Minibinder variants against a Methylobacterium polyketide cyclase family protein

The target is a polyketide cyclase/dehydrase/lipid transport protein from Methylobacterium.

Target sequence: MTGARISSTEIAIPARAGLVWSVLTDLDSYPAWNPYIRKAEGRLREGARWRLERTLNGRAYRARQVTVTCWEPGRRLGWRGGIPTPPLLIGEHEVRITETADGVRLVQAETVAGLLAPGLFPWLRTRMQARFAAMNEALREEVARRLAESA

Starting binder sequence: SNEEMAKYKKMKKKFQAEVKVVIALLKGALKLLKKKLKKADDDARDGIKEDIELTKNILEEMQELQKEAAKTKNLKELNAVIEEMVKIDMK

The predicted pose of the binder on its target:
Amino acid sequence: MTGARISSTEIAIPARAGLVWSVLTDLDSYPAWNPYIRKAEGRLREGARWRLERTLNGRAYRARQVTVTCWEPGRRLGWRGGIPTPPLLIGEHEVRITETADGVRLVQAETVAGLLAPGLFPWLRTRMQARFAAMNEALREEVARRLAESA
Amino acid sequence: SNEEMAKYKKMKKKFQAEVKVVIALLKGALKLLKKKLKKADDDARDGIKEDIELTKNILEEMQELQKEAAKTKNLKELNAVIEEMVKIDMK
């Protein structure tokens, strides 16, 4: 099954990985800052099933169950969603955090696979990249806000 | 211009061909999911029902996009239809 990877550019966040991770996994806060994931619910561990409500152009989408496939505190968060049987559409999403001298660098990426992917992906790639970039910026802003509050 | 119209016609043909394939796959998958539901035990039924509903919703949206693309007359209108497809991909 052919897959395609969509990745944001790296963004620099001048904060320690622990704080970035705490914002990223503070699911109750998503409605306040996350421009793409309007609501997220689930247990904070690998293997957990999360319910994600996404928004696109101001429209709320129905909640979908995803499975947390990677849980490495301060480093990597990943989840998988879609329709795996028959394998119509499978999305493997990843947020990767790398520590640097001045904070972290962060990337969001998704691998899109399944029978629908070849027909859909060429039309959607740029918009998905833009959304990951917007989520990265929103995360950086929320981290900055929380740092200012702690000072 | 002749160049813009040629680009439109080529893009429309490609989009229509891709949408047709996607619709066929969704219809086939829906049939398989309905068969799977008939054989499912109680524990599996809710998950299969969710997959059926998602597949039906995507199918309906793609069929509407197919109709909208057919009505377009220029590149601007076609691009608007393609931008609506982004909403389906994220469901």

All structures and binding outcomes here are computational estimates, and none has been measured.

The first mutant is E83K. Judged against the baseline, meaning the best design so far, it is predicted to bind less well. E83, in the binder's third helix, forms a salt bridge with target R127. Lysine reverses the charge and probably turns that attraction into repulsion, although the mutant cannot be placed reliably on the target. The starting design remains the baseline.

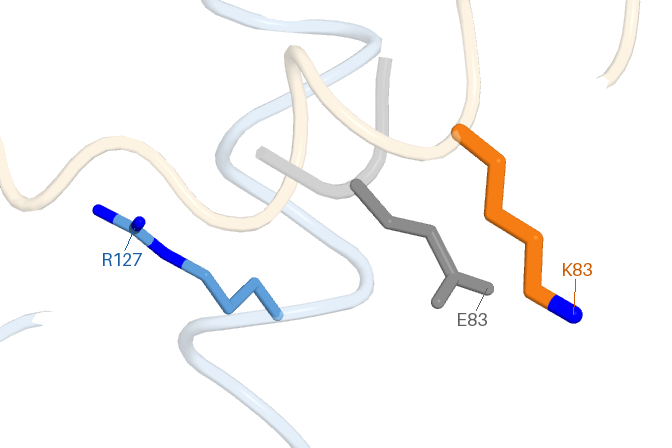
E83K beside target R127, with the old side chain in gray, the new one in orange and the target in blue. Dashes in these pictures mark polar contacts in a single prediction; the text goes by what most predictions agree on, which may be fewer bonds.

When E18R/L25K is introduced into the baseline, predicted binding weakens, and the pair is dropped. In the binder's first helix, E18 rests against target W123 and L25 against target L116. The mutant has no dependable bound structure. A charged lysine plausibly makes a poor neighbor for a leucine, but either edit could be responsible.

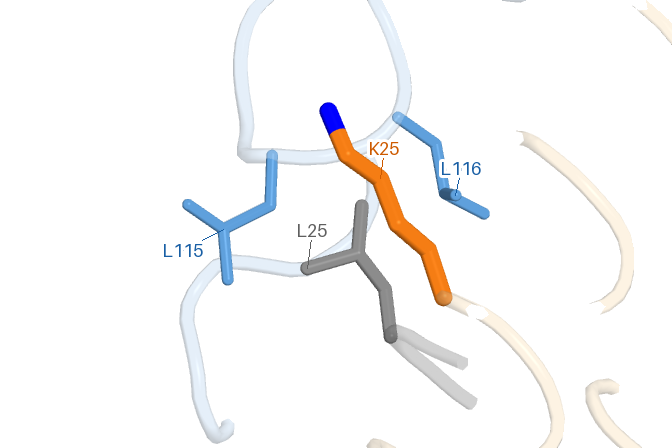
L25K with target L115 and L116.

For F15L/E18M/V22N/L26F, the model expects binding to fall, so the baseline stays. All four positions lie in the first helix, where binder F15 and E18 meet target W123, V22 meets target L116, G119 and L120, and L26 meets target L116. The new contacts are uncertain. Polar asparagine may suit this greasy patch badly, though its effect cannot be separated from the rest.

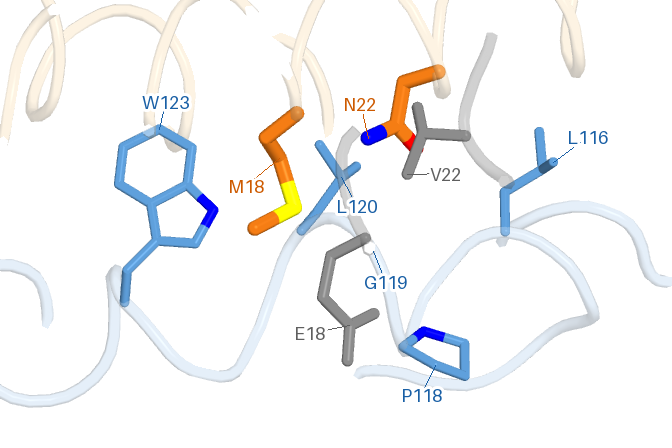
V22N and E18M with target L116, G119, L120 and W123.

Calculations indicate that E83D favors complex formation, and it becomes the baseline. Aspartate is one carbon shorter and keeps the salt bridge to target R127. Nearby, binder V86 gains a backbone hydrogen bond to target R131, and binder K87 no longer sits close to the like charge of target R59, while binder D89 loses contact with target L124. The shorter acid may let the third helix settle more comfortably.

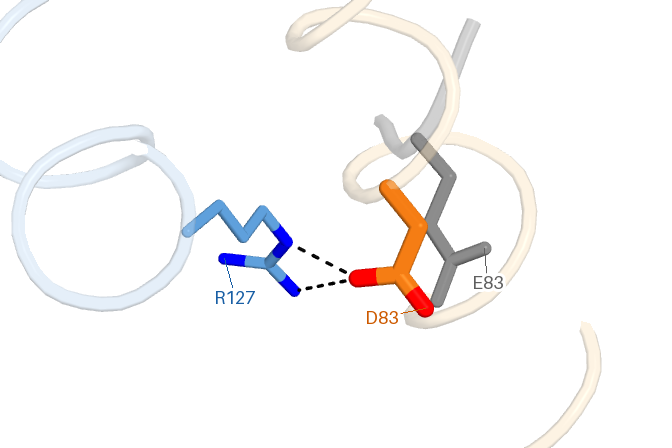
E83D with target R127.

Compared with this baseline, F15D/E50Q/L54V/V86M confers greatly diminished predicted binding and is discarded. Before the edits, binder F15 lies against target W123, and V86 engages target R127 and R131. In the second helix, L54 meets target R64 and I83, while E50 only grazes target Q65. No trustworthy complex emerges afterward. Trading an aromatic ring for a charge beside tryptophan is one likely cost.

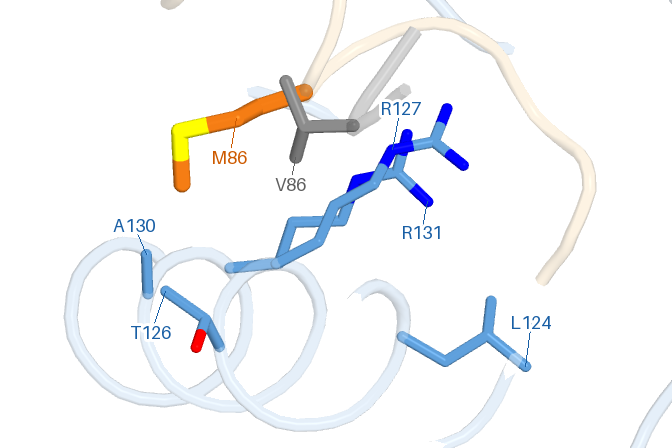
V86M with target L124, R127 and R131.

When F15R/E18D/L25K/N57S is introduced, modelled binding is much weaker, and the baseline is kept. Binder N57 only brushes target R62 and R64, whereas the other three positions cover target W123 and L116. The mutant's placement is unresolved, but putting charges in place of two hydrophobic residues could well spoil the first helix's contact face.

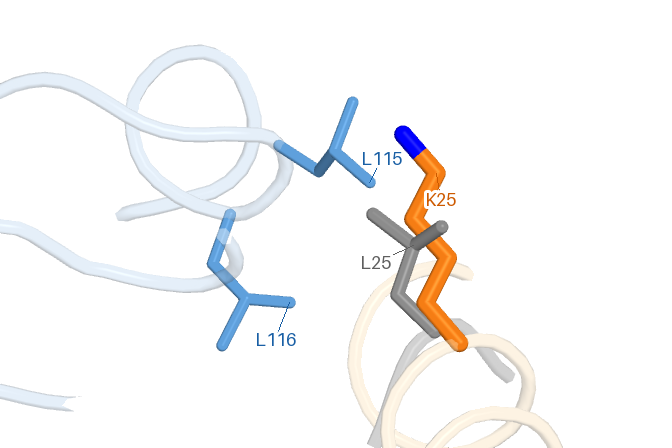
L25K beside target L115 and L116.

For M90I, the model expects binding to rise sharply, and the edit is carried forward. In the binder's C-terminal tail, methionine touches target L89, L120 and L124. Isoleucine keeps target L89 but otherwise lies against target G81, G82, I90 and G91. The binder also shifts: its E50 gains a salt bridge to target R49 and its K87 a backbone hydrogen bond to target R64, while its V86 lets go of target R127 and R131. The gain may reflect this new arrangement as much as the branched side chain itself.

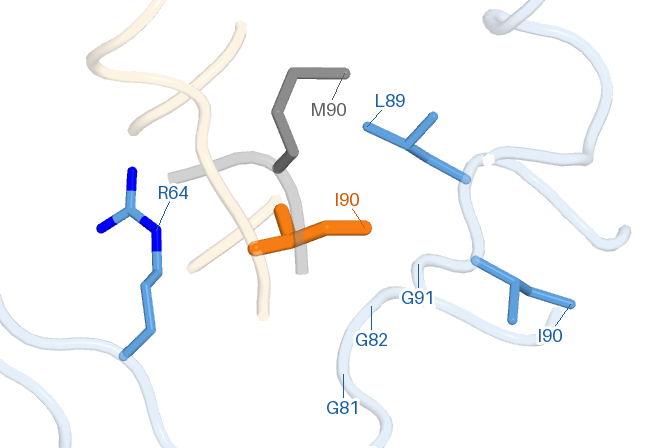
M90I, with the old binder laid onto the new pose, among target G81, G82, L89, I90 and G91.

Calculations indicate that L54W disfavors complex formation, so leucine stays. This second-helix residue sits against target R64, G82 and I83, and tryptophan exchanges the G82 contact for target L89. Despite some new contacts elsewhere, salt bridges vanish between binder E50 and target R49 and between binder E61 and target R64. The large ring probably nudges the helix away from its charged partners.

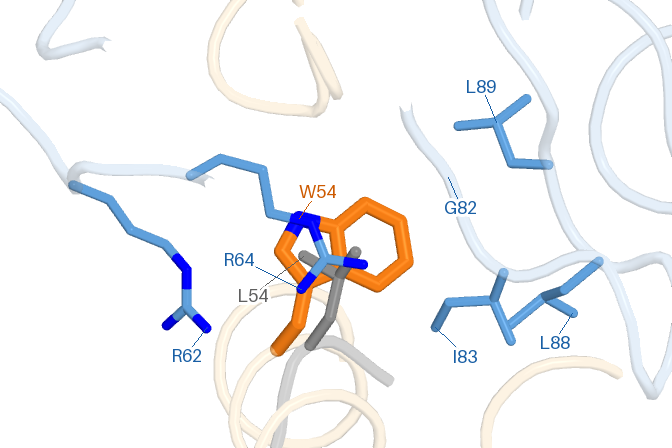
L54W with target R64, G82, I83 and L89.

Judged against the baseline, L25A/K87T confers improved predicted binding, and both edits are kept. Alanine retains the contact with target L116 and adds target L88. In the third helix, threonine keeps target L56 and Y61, gives up the backbone hydrogen bond to target R64, and gains target Y36, R54 and T55 along with a hydrogen bond to target R131. A small, neutral hydrogen bonder plausibly suits these arginine-rich surroundings better than lysine, though neither edit is tested alone.

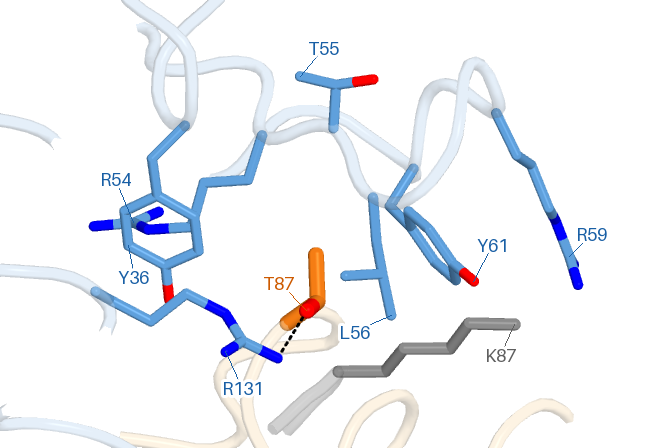
K87T with target Y36, R54, T55, L56, Y61 and R131.

When I82Y is introduced, computed binding weakens greatly, and the edit is dropped. Both side chains reach from the third helix to target W123 and R127. With tyrosine, binder M11 loses target W123 and binder D83 loses a backbone hydrogen bond to target R131, although binder M85 and V86 gain contacts. Crowding is possible, but these changes hardly explain so large a loss.

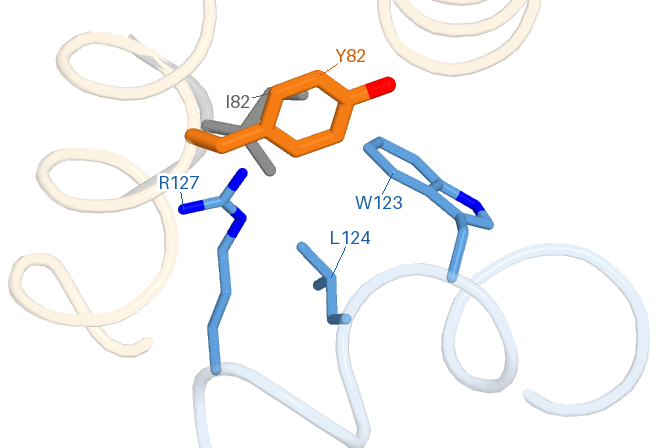
I82Y with target W123, L124 and R127.

For F15R/A29E, the model expects binding to fall steeply, leaving the baseline as it is. Binder F15 and A29 rest on target W123 and P86, respectively, and the mutant yields no reliable bound arrangement. Both edits bring charges to nonpolar contacts, where the cost of shedding water probably goes unrepaid.

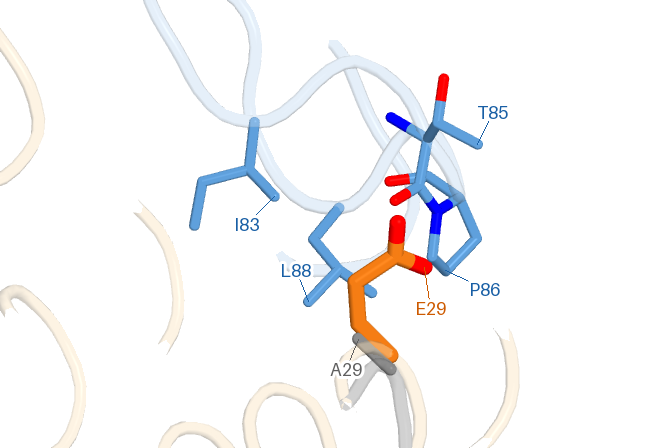
A29E, with the mutant laid onto the earlier design's pose, near target I83, T85, P86 and L88.

Calculations indicate that I90M is about neutral toward complex formation, so the baseline keeps isoleucine. Either residue touches target L89, and methionine also reaches target L120. The large advantage predicted for isoleucine earlier thus seems to depend on context, since the binder has acquired L25A/K87T in between.

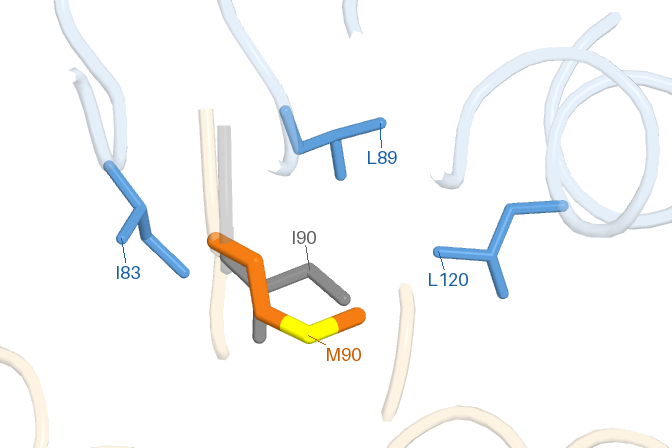
I90M with target I83, L89 and L120.

Set against the baseline, K36M confers essentially no change in predicted binding and is not adopted. The first-helix lysine only skims target T85, while methionine settles against it. Binder E84 meanwhile loses target Y61. The added contact may be too peripheral to matter.

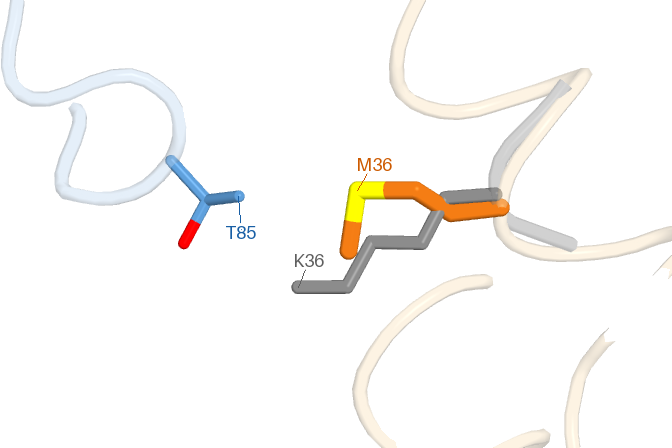
K36M with target T85.

When V22F/K36H/V86N/K91H is introduced, predicted binding is far weaker, and none of the edits is kept. Binder K91 lies among target L89, V112, L124 and M128 and forms a salt bridge with target E110. Histidine loses that packing and the bridge, hydrogen bonding to target E110 and R54 instead. Binder F22 adds target I83, H36 still only skims target T85, and N86 meets target L124, R127 and R131. The altered tail, extra bulk at 22 or polarity at 86 could each contribute.

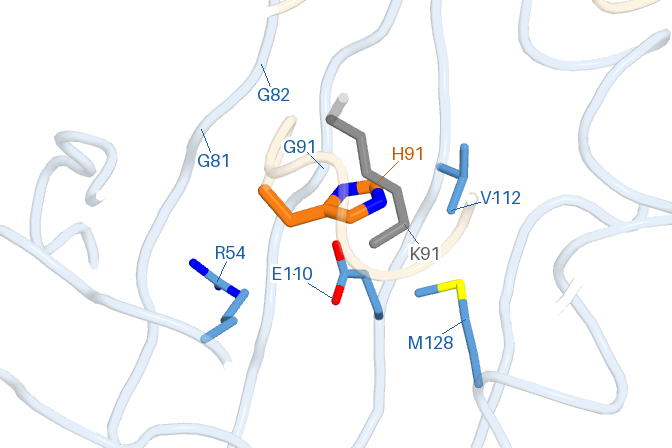
K91H with target R54, E110, V112 and M128.

For E84D/D89L/I90M/K91F, the model expects binding to rise, and this mutant becomes the baseline. Binder D84 keeps the salt bridge to target R59 and adds a hydrogen bond to target Y61. Binder D89 pairs with target R54 but lies near the like charge of target E110, whereas its leucine replacement meets target L89 and L120. Binder M90 moves to target R54, M128 and F132. Binder F91 gives up the lysine's salt bridge, lying against target R64, G81, G82 and I83 with a backbone hydrogen bond to target R54. The C-terminal end appears to repack around hydrophobic side chains, though no single edit can take the credit.

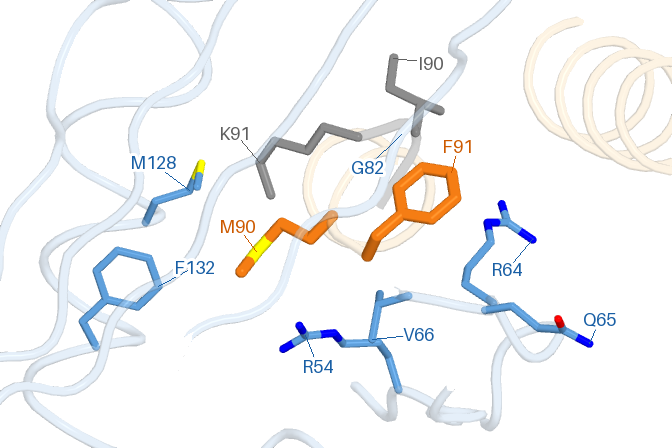
K91F and I90M, with the old binder laid onto the new pose, among target R54, R64, G82, M128 and F132.

The best design overall carries L25A/E83D/E84D/K87T/D89L/K91F, with position 90 back at methionine. It is predicted to bind far better than the start, and its interface is modelled with confidence.

Final binder sequence: SNEEMAKYKKMKKKFQAEVKVVIAALKGALKLLKKKLKKADDDARDGIKEDIELTKNILEEMQELQKEAAKTKNLKELNAVIDDMVTILMF

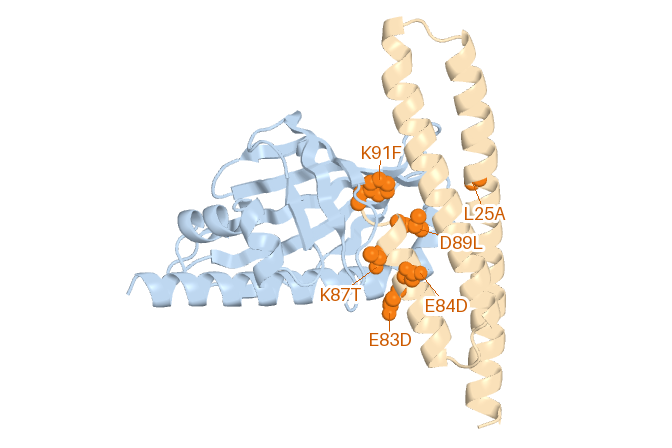
The whole final complex, with the target in pale blue, the binder in pale orange and side chains that differ from the start as orange spheres.

Against this target, the predictions favor a largely nonpolar first-helix face, with binder M11 and F15 on target W123, V22 on target L116 and L120, and alanine sufficient at 25 and 29. Around it, they favor acids facing arginines: binder E50 with target R49, E61 with target R62 and R64, D83 with target R127, and D84 with target R59. Only 83 among these is tested alone, and there aspartate ranks above glutamate and lysine below it. At the binder's C-terminal end, the favored combination is threonine at 87 and hydrophobic residues at 89 to 91.

The predictions argue against a positive charge at binder position 83 and large aromatic rings at 54 or 82. Less certainly, because the edits come in groups, they also disfavor charges at 15, 25 and 29, and replacing the compact valines at 22 and 86 with larger or polar side chains.